Student: Our target is an IclR family transcriptional regulator from Streptosporangiales, possibly just one domain of it. IclR proteins are bacterial regulators that bind DNA. The binder is a nanobody of 125 residues.
Target sequence: MEKTLVVLGALAGHDQPRRLADIARRTGINKTTVHRILQIFIAQGYAVSHGDGTYASGPAILALAGAALTDRDMTTLVRPILENLQRNTTHTVHFAIRSGSSAVYLAKVESQQPYRMASRVGTQIALHCTAIGKAILAHLPEEEVRAVLAATAPLISNTPATIVDPALLMAELESVRQRGYAVDDEENEPNVRCVAAVAHDAAGTVVGAVSVAGLTISLNKDDVPLLGPLVVAAAARVSAALGRNA
Starting nanobody sequence: QVQLVETGGGLVQAGGSLRLSCAASGRILSIRNMAWFRQAPGTEREFVALIPDDGGTIYADSVKGRFVISRDNDKNMAYLQMNSLKSEDTAIYYCGALALIRLPDTGEVVWRYYWGQGTQVTVSS

Computed backbone of the complex, before any changes:
């Protein structure tokens, strides 16, 4: 059972066909077992064989994903809000949802700046060192924040600016609550600055965050006091849009 | 190089009205949006209203129905008509603009934010 899910994750996590040996290497499961699992997936429509020794996700995965996500789902409702924020800031805009001890990008609106951010829809991101993550953490109950930090200890230092001391992070989260938005000033990636604000569902539960992101040469520190309130307003409109469907 | 100047602030009684103006000057290729923010002592700067170059004005919930933002693109002006003023509206009001400019050193065309020095609005009870 667990090996089957691991192989499914390895297959579904790629946009290109993979050889049996590559899947086995990535999963740590022997080739014979991976091959048996792939035959089950092919029989059920979860995988396809290309006939050249490579395997890709099959139509049953797309059907399952489509059933879980609809055009009336979060991304359809929030996209106009994200597009408006992007036009009025010119930077890359993201919407991400919380997923356990991390967050996942659900939507991206590309920058009008002369560069593109490497972020991709479906990618997981850390909570402690991203603007999105800090916006989420700042609005969770303290007990829950402590549980997340314990589950991800020790906090990874991605840059010299990353906050890895739990006490300092808790103080930063208090500043985020008071300010209304989070700032990631090169904490996750050198030369990247992000501003994010939390979004809630109809029940008032933290669902995720909205952000603007850019390179520090284009998104200056002096811009943050203007961007922060705009991101807060956009996140409030996202929360309102999500509440209408509840 | 680019300057924003706010005018029209002052003292007004609760329930009264004021009209703020913001003039953007300098070498500006275009303005994507103009906006008003405010900041009371001891608080963070708060968004008030934004007017983009192609419609779709945005207001903070606290001012909806009482404030109206408008702009004159030919003059690079933005206006904030503030009606039914409350003591909570007492703050320094800042104008902001997202402007497309040409950098003098490189000739590169870039978007930059500019803001003014602010104008005081005081609402007496």
């Amino acid at each position: 059972m667990e090996k089957t899910l691991v192989v499914l994750g390895a297959l579904a996590g790629h946009d290109q066909p993979r050889r049996l040996a590559d899947i086995a290497r990535r999963t740590g499961i022997n080739k014979t077992t991976v091959h048996r699992i792939l035959q089950i997936f092919i029989a059920q429509g979860y995988a396809v064989s290309h006939g050249d020794g490579t395997y890709a996700s099959g139509p049953a995965i797309l059907a399952l994903a489509g059933a879980a996500l609809t055009d009336r789902d979060m991304t359809t409702l929030v996209r106009p809000i994200l597009e408006n924020l992007q036009r009025n800031t010119t930077h890359t805009v993201h919407f991400a949802i919380r997923s356990g001890s991390s967050a996942v990008y659900l939507a991206k609106v590309e920058s009008q700046q002369p560069y593109r951010m490497a972020s991709r829809v479906g990618t997981q991101i850390a909570l402690h060192c991203t603007a999105i993550g800090k916006a989420i953490l700042a609005h969770l109950p303290e007990e829950e924040v402590r549980a997340v930090l314990a589950a991800t200890a020790p906090l990874i230092s991605n840059t010299p600016a990353t906050i890895v001391d739990p006490a300092l992070l808790m103080a930063e989260l208090e500043s985020v609550r008071q300010r209304g938005y989070a700032v990631d000033d090169e904490e996750n990636e050198p030369n990247v600055r992000c501003v994010a604000a939390v979004a809630h569902d109809a029940a008032g539960t933290v669902v995720g965050a909205v952000s603007v992101a850019g390179l520090t040469i284009s998104l200056n520190k002096d811009d943050v006091p203007l961007l922060g309130p705009l991101v807060v307003a956009a996140a409030a409109r996202v929360s309102a849009a999500l509440g209408r469907n509840a | 190089q680019v300057q924003l100047v706010e005018t029209g602030g002052g003292l007004v009684q609760a329930g009264g009205s004021l009209r703020l103006s913001c003039a953007a000057s300098g070498r500006i290729l275009s303005i994507r949006n103009m906006a008003w923010f405010r900041q009371a002592p001891g608080t963070e700067r708060e968004f008030v209203a934004l007017i983009p170059d192609d419609g779709g004005t945005i207001y903070a919930d606290s001012v909806k129905g009482r404030f109206v933002i408008s702009r004159d693109n030919d003059k690079n002006m933005a206006y904030l008509q503030m009606n039914s003023l409350k003591s909570e509206d007492t703050a320094i009001y800042y104008c902001g603009a997202l402007a497309l400019i040409r950098l003098p050193d490189t000739g590169e065309v870039v978007w930059r934010y500019y803001w003014g020095q602010g104008t005081q609005v005081t609402v007496s009870s």
Where does the nanobody sit?

Tutor: On two neighbouring patches. One is polar: the target's R87, N88, T89 and T90, with Q112 nearby. The other is a greasier helical stretch including the target's D223, L226, L227, P229, L230 and A233. The nanobody's loops cover the first patch, while its framework residues F37, F47 and W115 lean on the second. Residues are counted straight along each chain, not by an antibody scheme. Nothing here was measured: the structures and the binding verdicts are all computed predictions.

Student: Start with the second loop. D53 and D54 each form a salt bridge with the target's R87. If we introduced D53S and D54K together, should we expect the binder to improve?

Tutor: No, expect a large decline in predicted binding. The model finds no trustworthy placement for this variant, so its new contacts can't be read. A likely reason is charge: both acids facing R87 are gone, and K54 is positive like R87 itself. The edits came together, so neither can be blamed alone.

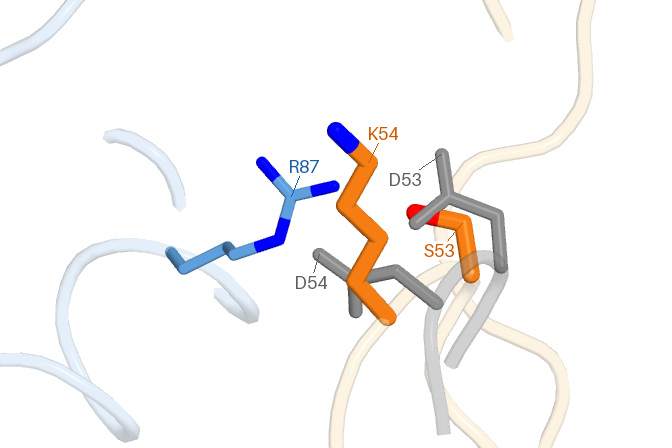
D53S and D54K near the target's R87, with the variant laid onto the earlier design's pose; old side chains are gray, new ones orange and target residues blue. Throughout, dashed lines are the polar contacts of just the one model drawn; the text follows the consensus of the predictions, so the two can differ.

Student: L98, in the third loop, packs against the target's N88. Is the interaction with the target likely to be reinforced by L98Q?

Tutor: No, it is likely undermined, and by a wide margin in the predictions. Again no reliable pose emerges. Glutamine swaps a greasy side chain for a polar one, which may cost the packing L98 provided.

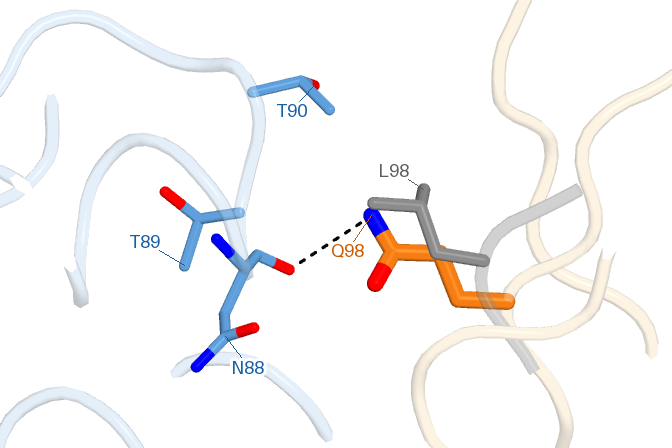
L98Q, with the target's N88, T89 and T90.

Student: R32, in the first loop, hydrogen-bonds through its side chain to the backbone of the target's R87 and to Q112. It also packs on R87, despite the like charges. Should R32K be avoided?

Tutor: Yes, predicted binding drops steeply, and the variant's position is too uncertain to describe. Lysine keeps the positive charge but has fewer groups for hydrogen bonding, so charge alone is probably not what R32 supplies.

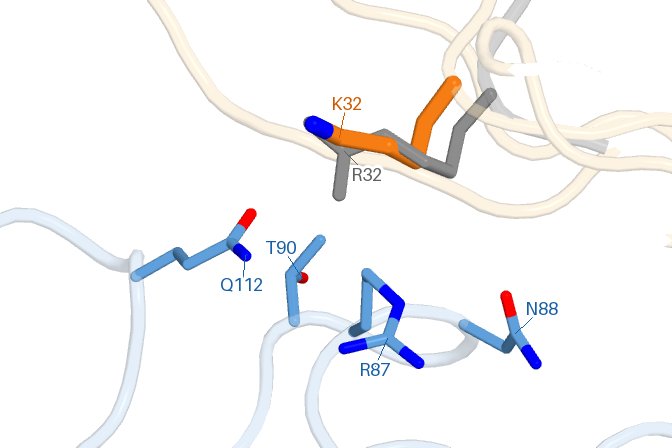
R32K, with the target's R87, N88, T90 and Q112.

Student: What about R32K with I58T? I58, in the second loop, only grazes the target's N84, N88 and R237. Would swapping the best design so far for this variant improve our hit?

Tutor: No, it's a large setback by prediction, with no dependable pose. R32K alone already fares this badly, so the simplest inference is that I58T doesn't rescue it. What I58T does by itself remains unknown.

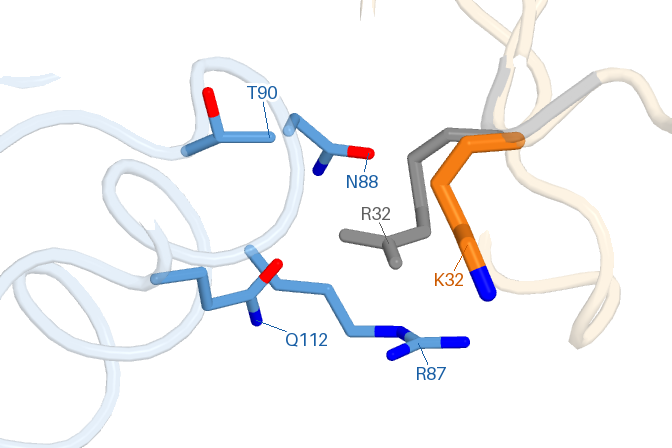
R32K from the variant that also carries I58T, laid onto the earlier design's pose, with the target's R87, N88, T90 and Q112.

Student: Back to the third loop, where W111 packs on the target's T90. How should the W111L variant be ranked against the best design so far?

Tutor: Far below it in predicted binding, and the model can't settle on how it docks. Leucine is greasy too, but it is smaller and lacks the aromatic ring, which may be what this spot needs.

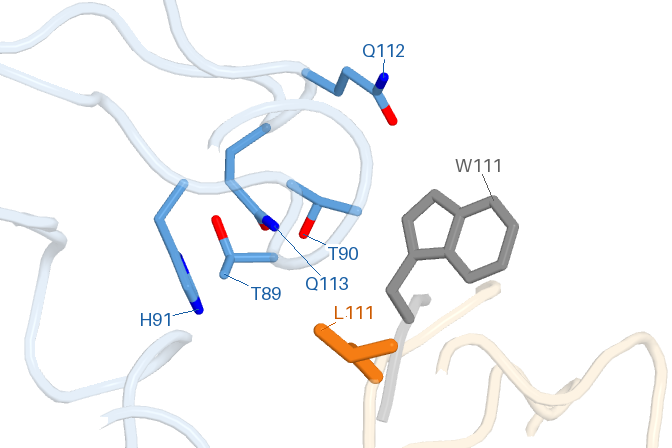
W111L, with the target's T89, T90, H91, Q112 and Q113.

Student: Then take W111Y at the same position, replacing that same contact with T90. Would the binder bind better or worse?

Tutor: Neither; it is predicted to be about the same, so the starting design stays the best so far. Y111 still packs on the target's T90. Set beside W111L, this suggests that an aromatic side chain matters here more than tryptophan in particular.

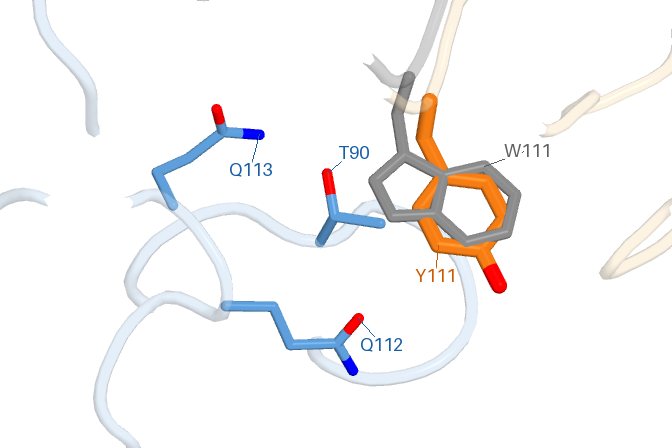
W111Y, with the target's T90, Q112 and Q113.

Student: D53 pairs with the target's R87, as we said. If we introduced D53Y, leaving D54 alone, should we expect the binder to improve?

Tutor: No, expect no meaningful change in predicted binding. The pose shifts: Y53 now hydrogen-bonds to the target's N88 through its backbone, as does D54, and R32 packs on N88. In exchange, R32 loses its bond to Q112 and N33 loses one to the N88 side chain. D54 can still pair with R87, which may be why losing one acid is tolerated.

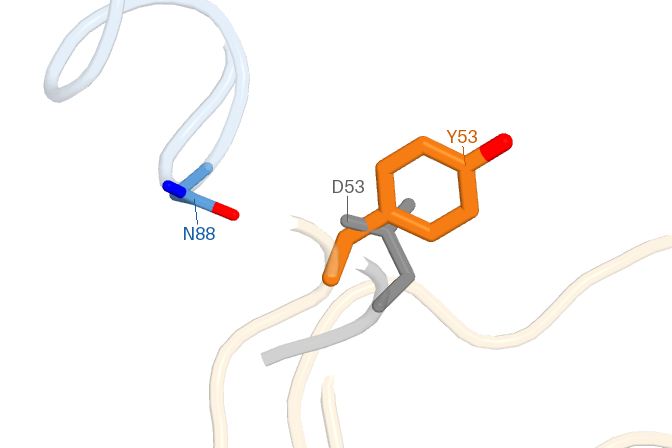
D53Y, with the old binder laid onto the new pose, and the target's N88.

Student: Y113, in the third loop, hydrogen-bonds through its side chain to the backbone of the target's T89 and packs on D223, L226 and L227. Is the interaction likely to be reinforced by Y113L?

Tutor: No, it is likely left as is, according to the model. L113 gives up the hydrogen bond and the L227 contact but still packs on the target's D223 and L226. The retained packing may be enough to compensate.

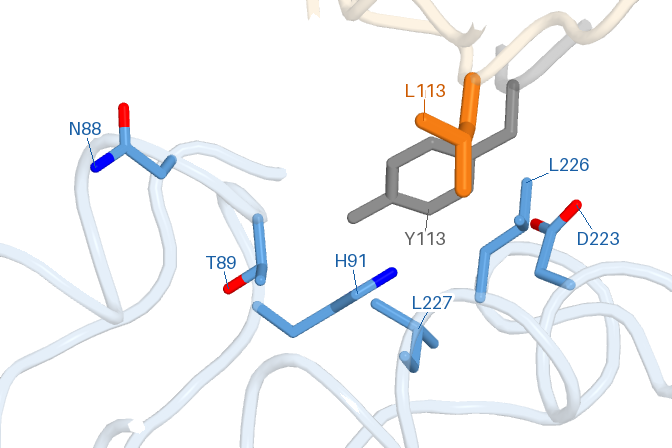
Y113L, with the target's N88, T89, H91, D223, L226 and L227.

Student: N33, in the first loop, hydrogen-bonds to both the backbone and the side chain of the target's N88. Should N33R be avoided?

Tutor: Yes, predicted binding falls sharply, and no convincing pose comes out. Arginine is much larger than asparagine and charged, so it may not fit where N33 made its compact polar contacts.

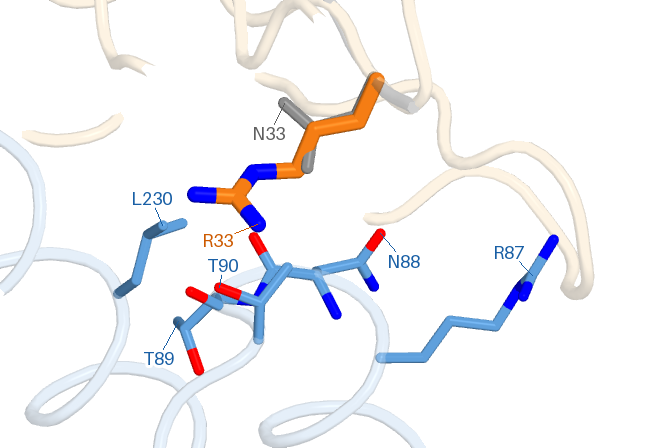
N33R, laid onto the earlier design's pose, with the target's R87, N88, T89, T90 and L230.

Student: Next, L50Y with Y113F. L50, in the second loop, packs on the target's N88, and Y113 has the contacts you just described. Would swapping the best design so far for this variant improve our hit?

Tutor: No, it's a big predicted setback without a usable pose. F113 lacks the hydroxyl that bonded to T89, but Y113L lost that bond too at little cost, so it can't be the whole story. The pair doesn't show which edit does the harm.

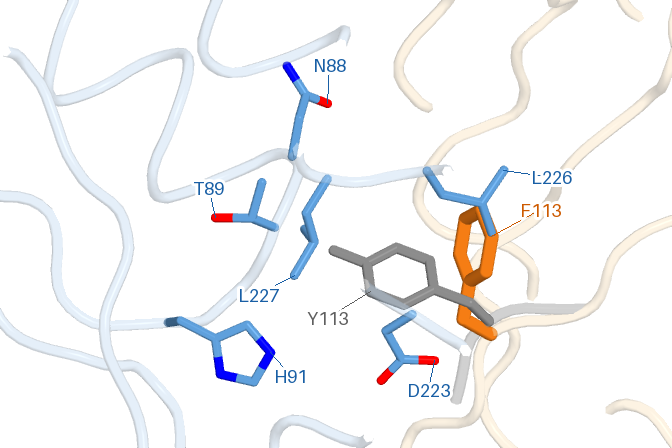
Y113F from the variant that also carries L50Y, laid onto the earlier design's pose, with the target's N88, T89, H91, D223, L226 and L227.

Student: How should L50E alone, which gives up the same leucine packing on N88, be ranked against the best design so far?

Tutor: Far below it in predicted binding, with no clear docked arrangement. Glutamate puts a negative charge where a greasy side chain sat, and that is probably unfavourable here.

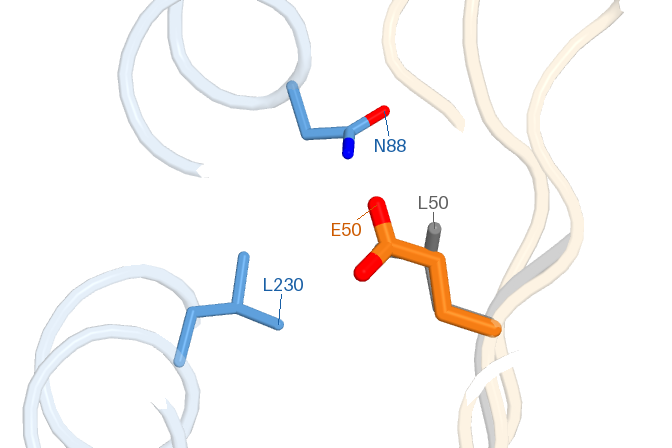
L50E, laid onto the earlier design's pose, with the target's N88 and L230.

Student: Return to Y113, with its T89 hydrogen bond and its packing on D223, L226 and L227. Would the binder bind better or worse after Y113R?

Tutor: Better, and by a wide margin in the predictions, so this variant becomes the best design so far. Yet R113 itself packs only on the target's L226. The pose shifts: F37 reaches P225, while F47 and L50 reach L226. R32 loses Q112, E44 loses R179 and L50 loses N88. The added greasy contacts may help, but arginine's own contacts don't explain the gain.

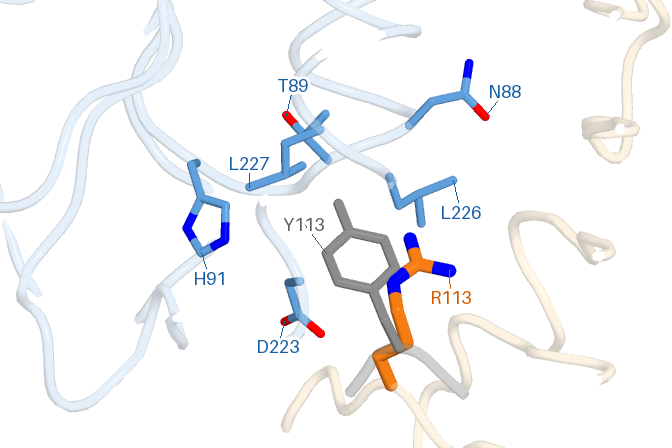
Y113R, with the target's N88, T89, H91, D223, L226 and L227.

Student: Building on that, P52 in the second loop packs on the target's N88. If we introduced P52F, should we expect the binder to improve?

Tutor: No, expect a large decline in predicted binding; the model no longer places the binder with confidence. Phenylalanine is bulkier than proline and may clash with its present surroundings.

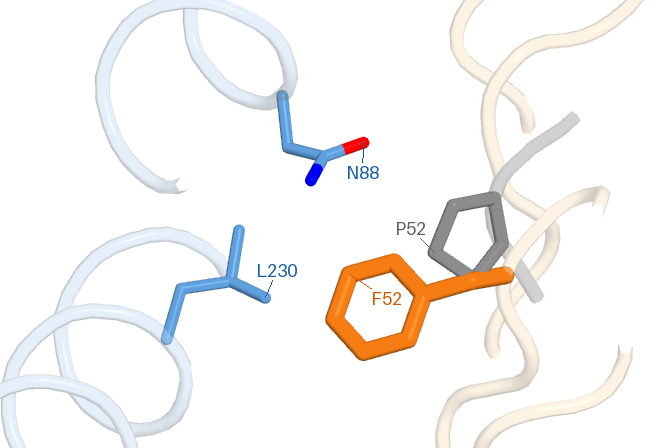
P52F, with the target's N88 and L230.

Student: And P52F together with L50Y? In the best design so far, L50 packs on the target's L226 and L230, and P52 on N88. Is the interaction likely to be reinforced?

Tutor: Yes, likely reinforced: the predicted gain is clear, and the pair is carried forward. Y50 keeps both leucine contacts and adds a side-chain hydrogen bond to the backbone of L226. F52 packs on N88 and L230. R32 also gains packing on N88, while F47 loses L226 and D54 loses its salt bridge with R87. Since P52F fails alone on this background, it seems to depend on Y50. L50Y alone is untested, so the credit belongs to the pair.

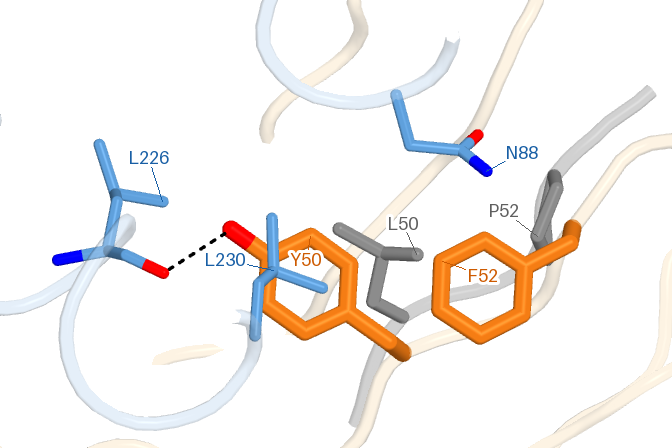
L50Y and P52F, with the target's N88, L226 and L230.

Student: L98 now packs on the target's N88 and T90. Should L98V be avoided?

Tutor: Yes, predicted binding drops heavily, and the pose can't be trusted. Valine is greasy as well, only slightly smaller, so the position may be sensitive to size as well as polarity.

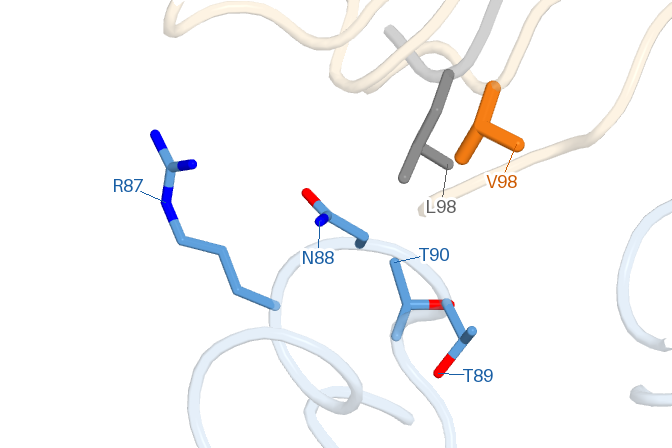
L98V, with the target's R87, N88, T89 and T90.

Student: Would swapping the best design so far for the L98H variant, giving up those same contacts, improve our hit?

Tutor: No, it's another large setback by prediction. This time there is a readable pose: H98 packs on the target's T89 instead of N88 and T90, and N33 loses its hydrogen bond to the N88 side chain. Histidine is more polar than leucine and seems a poor replacement for its packing.

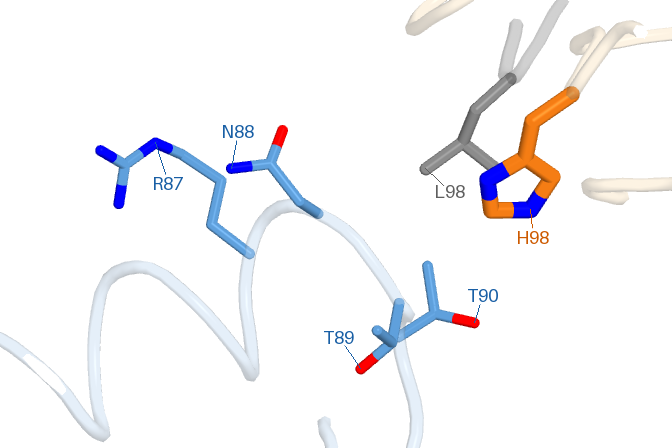
L98H, with the target's R87, N88, T89 and T90.

Student: R113 packs only on the target's L226. How should the R113N variant be ranked against the best design so far?

Tutor: Far above it in predicted binding, so it takes over as the best design so far. N113 packs on both D223 and L226. Elsewhere, W111 gains a backbone hydrogen bond to Q113, and the W115 side chain gains one to the backbone of D222. R32 loses its packing on N88, N33 its bond to the N88 side chain, and Y50 its packing on L226. The smaller asparagine may allow a closer fit, though the mixed contacts don't settle it.

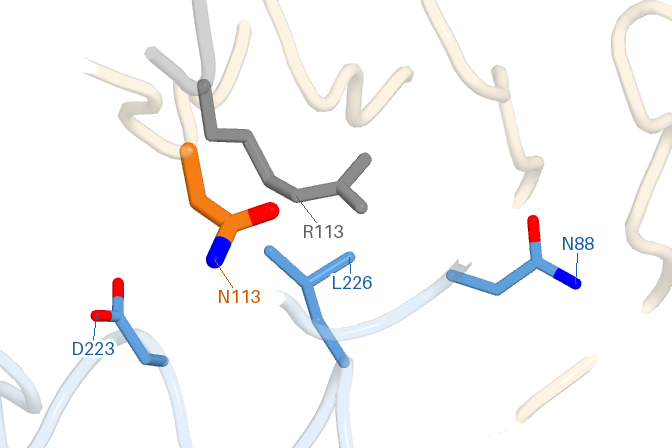
R113N, with the target's N88, D223 and L226.

Student: Which design is best overall?

Tutor: That last one, predicted to bind far better than the start. It carries L50Y, P52F and Y113N.
Final nanobody sequence: QVQLVETGGGLVQAGGSLRLSCAASGRILSIRNMAWFRQAPGTEREFVAYIFDDGGTIYADSVKGRFVISRDNDKNMAYLQMNSLKSEDTAIYYCGALALIRLPDTGEVVWRNYWGQGTQVTVSS

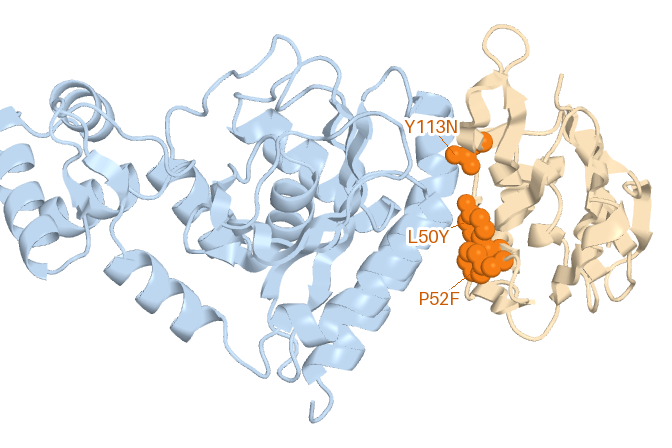
The whole final complex, with the target pale blue, the binder pale orange and the side chains that differ from the start shown as orange spheres.

Student: So what does this target want from a binder?

Tutor: Around the target's R87 to T90, the predictions favor arginine at 32, asparagine at 33 and leucine at 98; every replacement tried at those positions fares far worse. They also favor an aromatic at 111, where tyrosine matches tryptophan but leucine fails. Keep an acid facing R87: one of the two can go, but replacing both, with a lysine among the substitutes, goes badly.

Against the helical patch, F37, F47 and W115 supply greasy or aromatic contacts, though none was varied. Tyrosine at 50 and phenylalanine at 52 are favored as a pair; avoid F52 beside L50, or glutamate at 50. Position 113 is the most adjustable: leucine matches the original tyrosine, arginine does far better, and asparagine does better still in the later background. Its effect is hard to read from contacts alone, so treat that as an observation rather than a rule.